# Changes to a minibinder against a putative transposase

The target was a putative transposase from Halorhodospira.

Target sequence: MTGIVSRSRQEGRQEGRQEGRQEGRLESEAKMLARMLERRFGPVNNQQLERIRSADEQTLWAWSDRVFQADSADEVLDSQS

Starting binder sequence: NNASSLVKFVQNKFKNSDEEVAKSLAMKKALDELEKLEDEENVDEVEEKILKIFDKGIEAYKKIKAAQ

The predicted pose of the binder on its target:
Amino acid sequence: MTGIVSRSRQEGRQEGRQEGRQEGRLESEAKMLARMLERRFGPVNNQQLERIRSADEQTLWAWSDRVFQADSADEVLDSQS
Amino acid sequence: NNASSLVKFVQNKFKNSDEEVAKSLAMKKALDELEKLEDEENVDEVEEKILKIFDKGIEAYKKIKAAQ
């Protein structure tokens, strides 16, 4: 199979220096949430990782509020009320 | 720095947990340990310490909920 399907590199070329610092904070929060889920529930799948990595900060905080009470990673990542 | 922001993200989860859990001695100790990490220079070490503290928080949460 010779198909090349990934092509997100144009997005990275436009990174602002100031936005890079805030992007770093968001990335660190997303990474920590993913690690918390892995610690509680075992390896997270790629779909869950994509949702975590693409979420805004408000969503990451809302999901992490559920980490203590949820019974699965999918329950944590479910939609907020 | 990244460690300080990450610590605050995690501290907020412990503070916003269930009222009974948030008042427990175990959670208060976890919050104190997290606060000490804000000045750490080694981000990888901070992350690992945060996860160990998180484990203790989960254990405390489960104990309190099992009693209810």

All structures and binding outcomes here were computed, not measured.

1. F9H was flagged as down in predicted affinity, and the starting design remained the running best. In binder helix 1, Phe9 had lain against target Glu29, Met32, Leu60, Trp61 and Ser64. Histidine hydrogen-bonded to Trp61 and Ser64 but packed only against Trp61, suggesting that polar bonds could not replace the broad coverage of a hydrophobic ring.

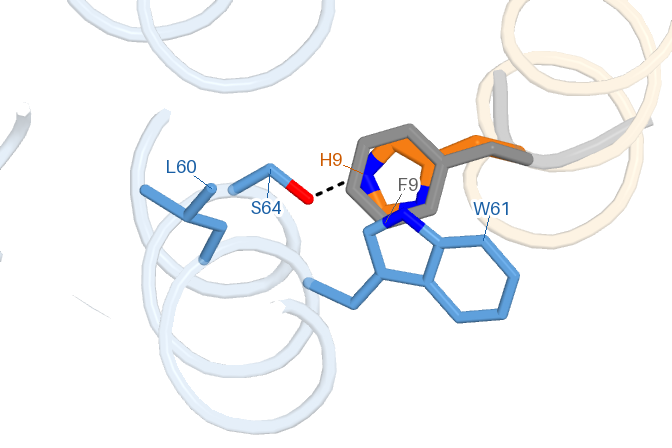
F9H with target Leu60, Trp61 and Ser64, the old binder overlaid on the new pose (old side chain gray, new orange, target residues blue). The close-ups each come from a single predicted structure, whose polar contacts are dashed; the text follows the consensus of the predictions, so the two can differ.

2. D55Q was annotated as making the binder bind far worse in the prediction, and was dropped. Asp55, in binder helix 4, had formed a salt bridge with target Arg39. With neutral glutamine there, the binder could not be placed reliably on the target, so the negative charge probably served as an anchor.

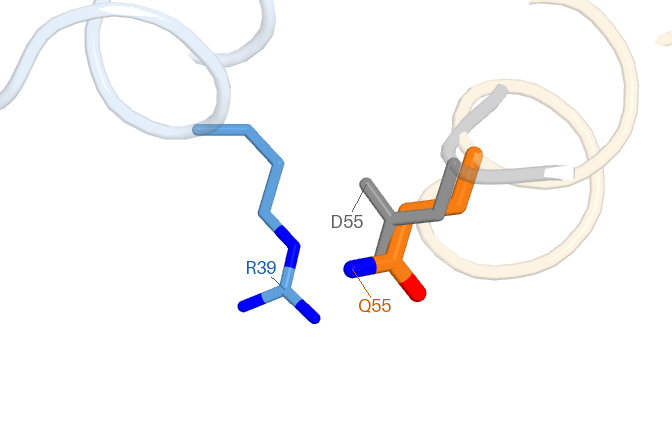
D55Q overlaid on the earlier design's pose, with target Arg39.

3. Introduced into the binder, K15R gave a predicted affinity that was essentially conserved, and it was not carried forward. Neither lysine nor arginine at this helix 1 position made lasting contact with the target, and the charge stayed the same.

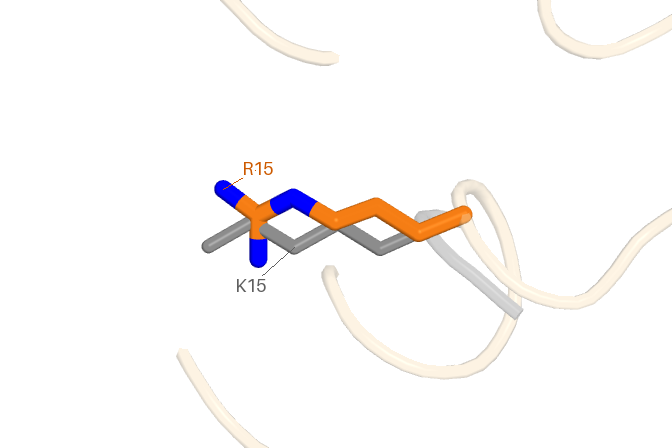
K15R, with no target residue near enough to draw.

4. Put simply, L6V was predicted to leave the binder sticking much as before, and was not kept. Like leucine, valine in helix 1 rested on target Ser28 and Met32, while binder Phe9 picked up target Leu33. The shorter hydrophobic side chain apparently sufficed.

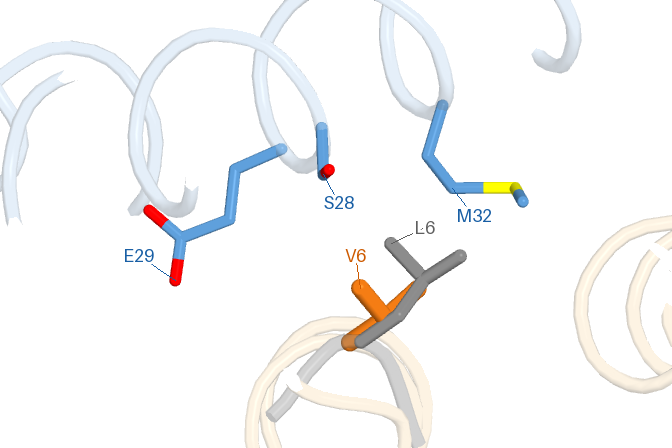
L6V with target Ser28, Glu29 and Met32.

5. For K62A, predicted affinity registered as about flat, and the running best stood. Lys62, in binder helix 4, had only grazed target Arg40, so alanine removed little. Binder Leu6 also lost contact with target Ser28, at no evident cost.

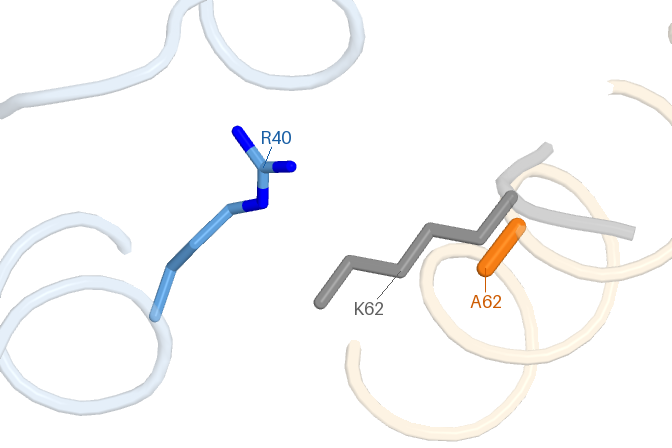
K62A with target Arg40.

6. I50F made the modelled binder bind the target worse, and was set aside. Ile50, in binder helix 4, had touched target Met32, and phenylalanine reached Met36 as well. However, binder Phe9, Met27 and Tyr61 parted from target Met32, Phe68 and Gln69, respectively. The bulkier ring may have disturbed the fit elsewhere.

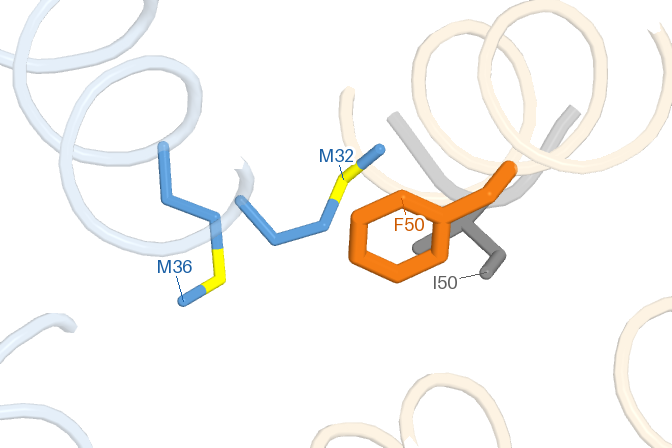
I50F with target Met32 and Met36.

7. With L51F introduced, computed affinity was compromised, so leucine stayed. From binder helix 4, Leu51 had packed against target Met32, Arg35 and Met36. Phenylalanine traded Met36 for Lys31, and the binder shifted. Its Phe54 and Lys62 found new contacts, but its Leu6, Phe9 and Phe14 lost hydrophobic ones, as though the ring had pried helix 1 out of position.

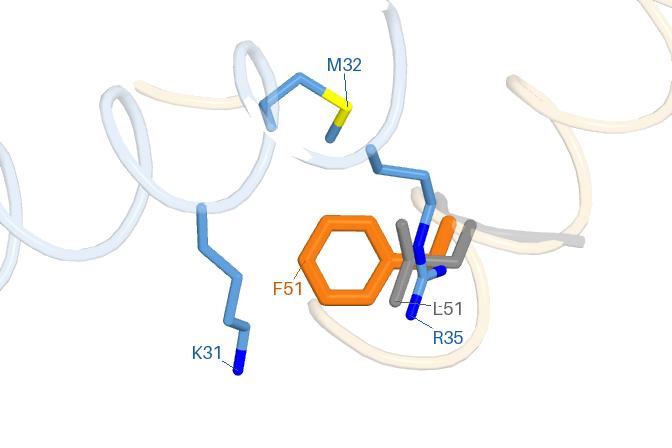
L51F with target Lys31, Met32 and Arg35, the old binder overlaid on the new pose.

8. In short, N16K was predicted to make the binder stick more tightly, and this design became the running best. Asn16, in binder helix 1, had simply rested against target Asp65. Lysine kept that contact and added a salt bridge to the carboxylate, the likely source of the gain.

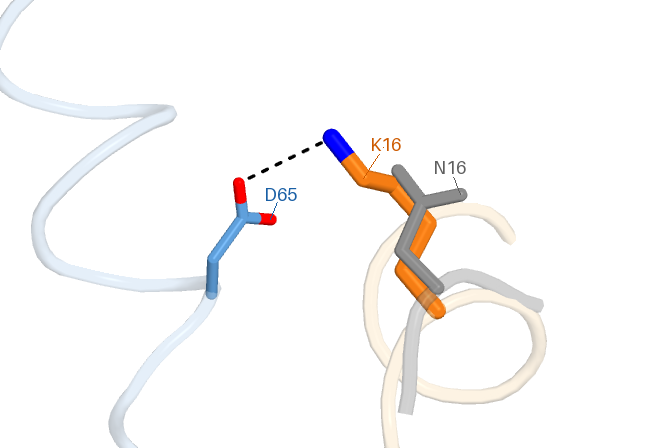
N16K with target Asp65.

9. D55K was flagged as sharply down in predicted affinity against the N16K design, and was discarded. The change replaced the helix 4 partner of target Arg39 with a like charge, and no dependable binding pose emerged. Since neutral glutamine had also fared badly, losing the salt bridge was probably enough even without repulsion.

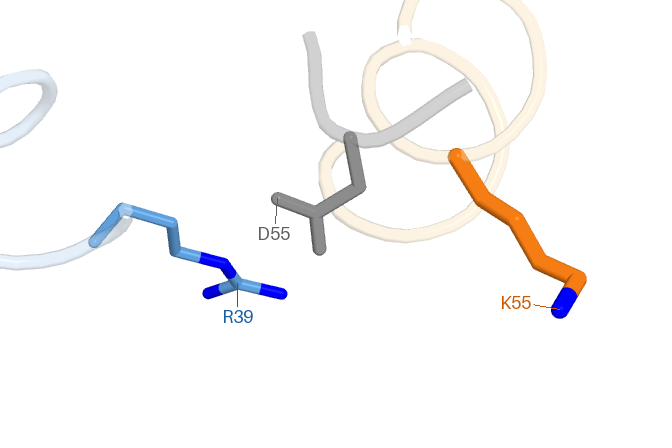
D55K overlaid on the earlier design's pose, with target Arg39.

10. K52M was noted as making no real difference to predicted binding, and was not adopted. Lys52, in binder helix 4, had only brushed target Arg39, and methionine found no consistent contact that could use its hydrophobic surface.

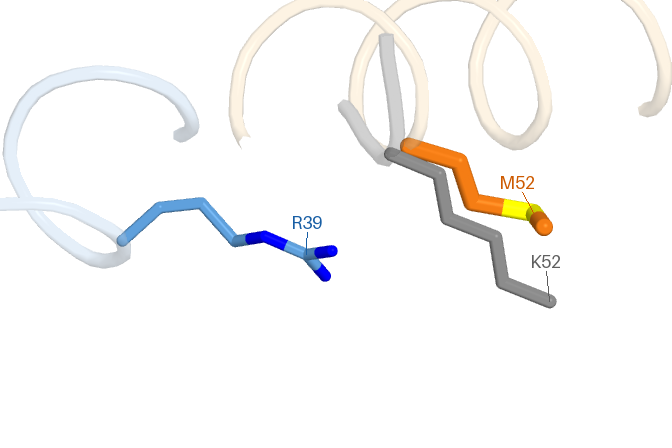
K52M with target Arg39.

11. Introduced together, F9H/I58V gave a severely compromised predicted affinity, and neither change was kept. Histidine in helix 1 retained target Trp61 and Ser64 but gave up Glu29 and Met32, and binder Asn12 and Lys13 also lost contacts. Valine in helix 4 still met target Arg40 and Phe68. The earlier F9H result implicated histidine, but the valine's share of this larger drop was not isolated.

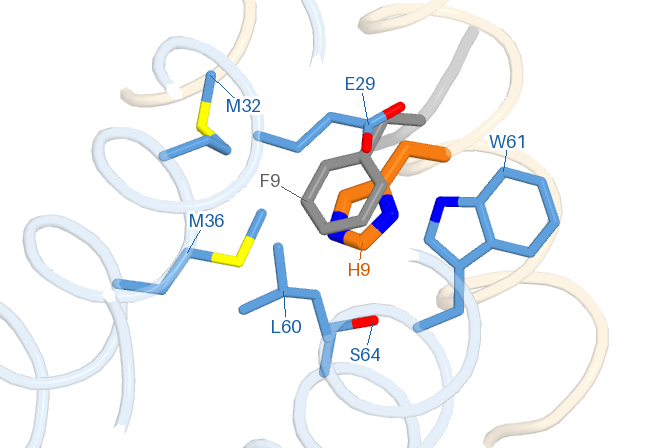
F9H with target Glu29, Met32, Met36, Leu60, Trp61 and Ser64.

12. Put simply, S5W/L51I made the modelled binder stick less tightly, and the running best held. Tryptophan in helix 1 extended serine's contact with target Arg25 to Ser28 and Glu29. Isoleucine in helix 4 kept target Met32, Arg35 and Arg39 but lost Met36, as phenylalanine had. Leucine's shape may have suited that spot better, though either change could have caused the decline.

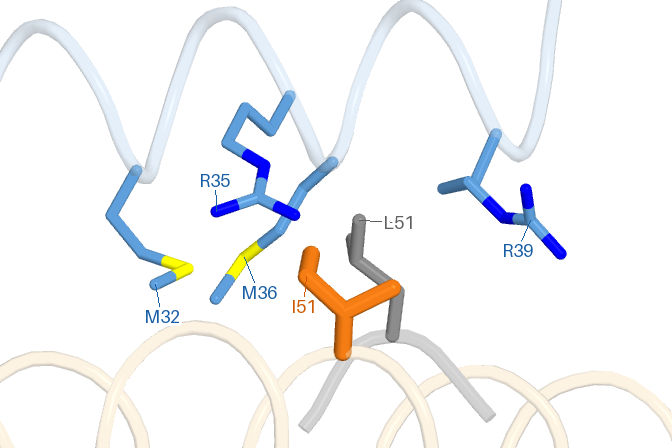
L51I with target Met32, Arg35, Met36 and Arg39.

13. V10I/F14Y registered as down in computed affinity, and the pair was dropped. Both changes lay in helix 1. Isoleucine added target Met36 to valine's contact with Met32, and tyrosine met target Phe68 as phenylalanine had. The contacts did not explain the loss.

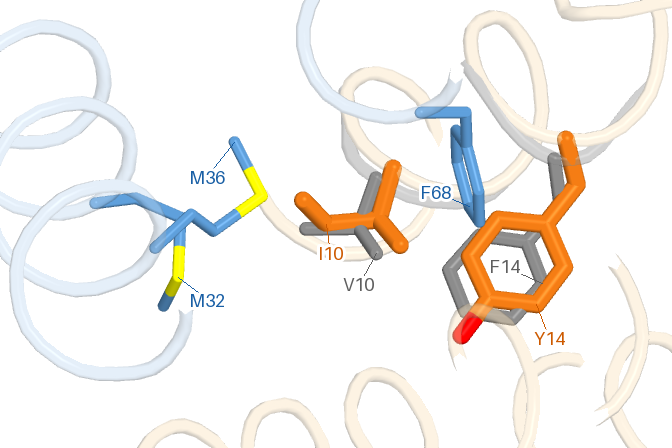
V10I/F14Y with target Met32, Met36 and Phe68.

14. L6H/G57R was annotated as worsening predicted binding, and was not carried forward. Histidine in helix 1 kept leucine's contacts with target Ser28 and Met32. Arginine in helix 4 leaned on target Phe68, which glycine had scarcely reached, while binder Tyr61 lost its contact with that ring. Displacing the tyrosine or putting a polar group beside Met32 could have hurt, but the effects were not separated.

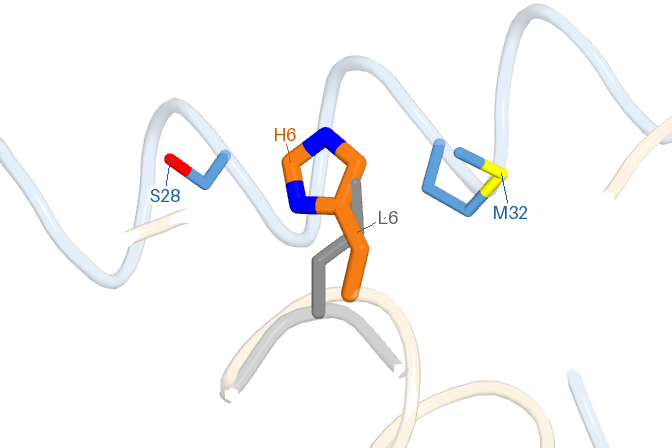
L6H with target Ser28 and Met32.

15. Once introduced, S5Y left predicted affinity roughly conserved, so serine stayed. Tyrosine in helix 1 kept target Arg25 and added packing and a hydrogen bond with Ser28. Binder Asn12 gained a hydrogen bond to target Asp65, while binder Lys13 lost one to the backbone of target Trp61 and its packing against Asp65. Gains and losses may have cancelled.

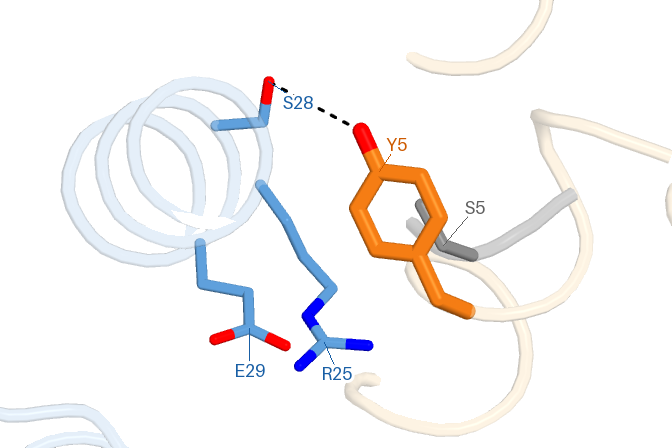
S5Y with target Arg25, Ser28 and Glu29.

16. In plain terms, F9N was predicted to make the binder stick less tightly, and was rejected. The small, polar asparagine only skimmed target Glu29 and Trp61, where phenylalanine had covered both along with Met32 and Ser64. Binder Ser5, Asn12 and Lys13 lost contacts too, suggesting that the ring helped seat helix 1.

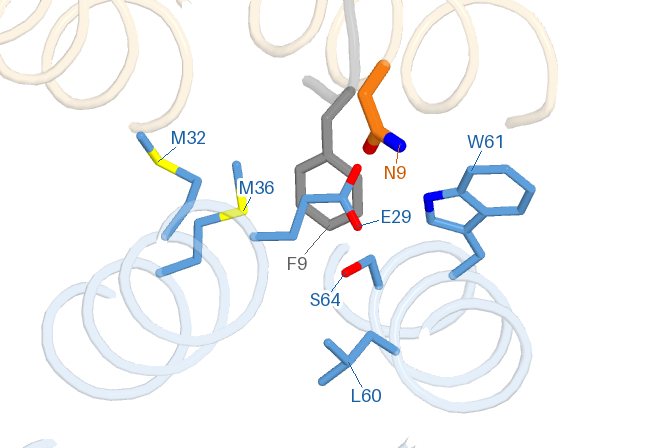
F9N with target Glu29, Met32, Met36, Leu60, Trp61 and Ser64.

17. K13A was flagged as sharply up in predicted affinity, and joined N16K in the running best. Lys13, in binder helix 1, had hydrogen-bonded to target Ser64 and the Trp61 backbone and formed a salt bridge with Asp65. Alanine merely touched Ser64. Binder Phe9 traded target Met32 for Leu33, binder Asn12 gained a hydrogen bond to Asp65, and binder Leu51 lost target Met36. Binder Lys16 lost its salt bridge but bonded through its backbone to target Gln69. The contacts alone did not account for so large a gain; removing a long, charged side chain may have eased crowding or the cost of burying it.

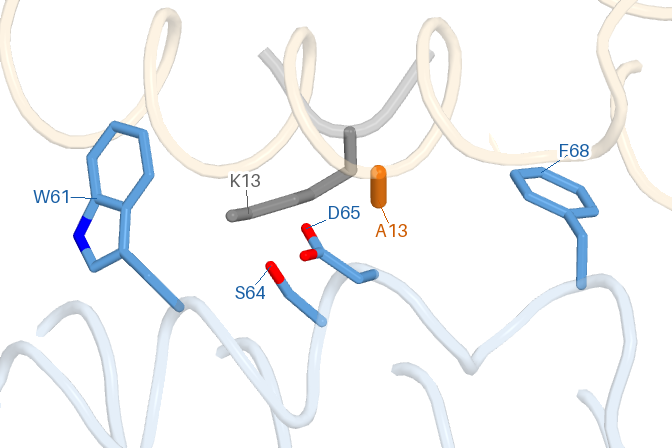
K13A with target Trp61, Ser64, Asp65 and Phe68.

18. M27F/E47K made the modelled binder bind the target better, and both changes entered the running best. Phenylalanine in helix 3 kept methionine's contact with target Phe68, now pairing aromatic rings. In helix 4, lysine still touched target Met32 but replaced glutamate's salt bridge to target Lys31 with one to Glu23. Binder Phe9 and Val10 gained target Met36, while binder Ala13 and Ser17 lost contacts. Either change, or both, could have produced the improvement.

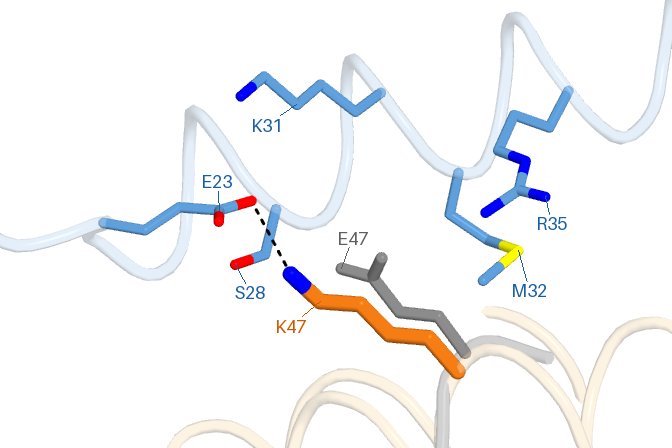
E47K with target Glu23, Ser28, Lys31, Met32 and Arg35.

The best design overall was K13A/N16K/M27F/E47K, which had a confidently modelled interface and was predicted to bind far better than the start.

Final binder sequence: NNASSLVKFVQNAFKKSDEEVAKSLAFKKALDELEKLEDEENVDEVKEKILKIFDKGIEAYKKIKAAQ

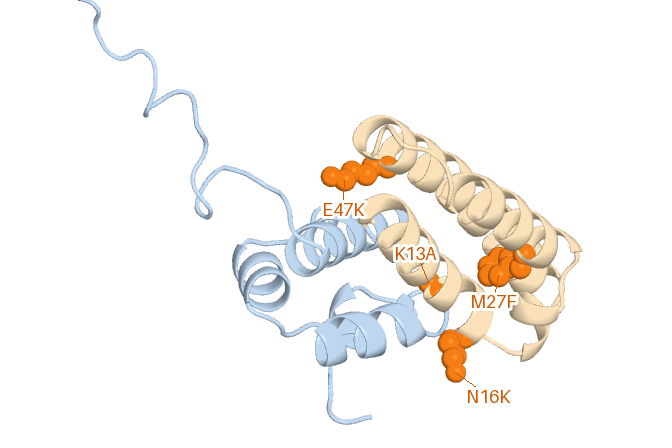
The final complex, with the target pale blue, the binder pale orange and the side chains changed by K13A/N16K/M27F/E47K as orange spheres.

The predictions favored a hydrophobic binder face flanked by matched charges. Binder Phe9 covered the target patch around Leu33, Met36 and Trp61, and binder Leu6, Val10, Ile50 and Leu51 gathered around target Met32. Binder Phe14, Phe27, Phe54, Ile58 and Tyr61 surrounded target Phe68. The clearest preferences in the binder were for acidic Asp55 opposite target Arg39, a nonpolar ring at position 9 and a small side chain at 13. Lysine at 16, near target Asp65, also helped, while Phe27 and Lys47 were supported only as a pair.

The predictions disfavored removing the binder's negative charge at 55, placing polar residues at 9, keeping lysine at 13 and enlarging 50 or 51 to phenylalanine. The changes tried at its peripheral positions 15, 52 and 62 mattered little, and added contacts alone were no guarantee of better predicted binding.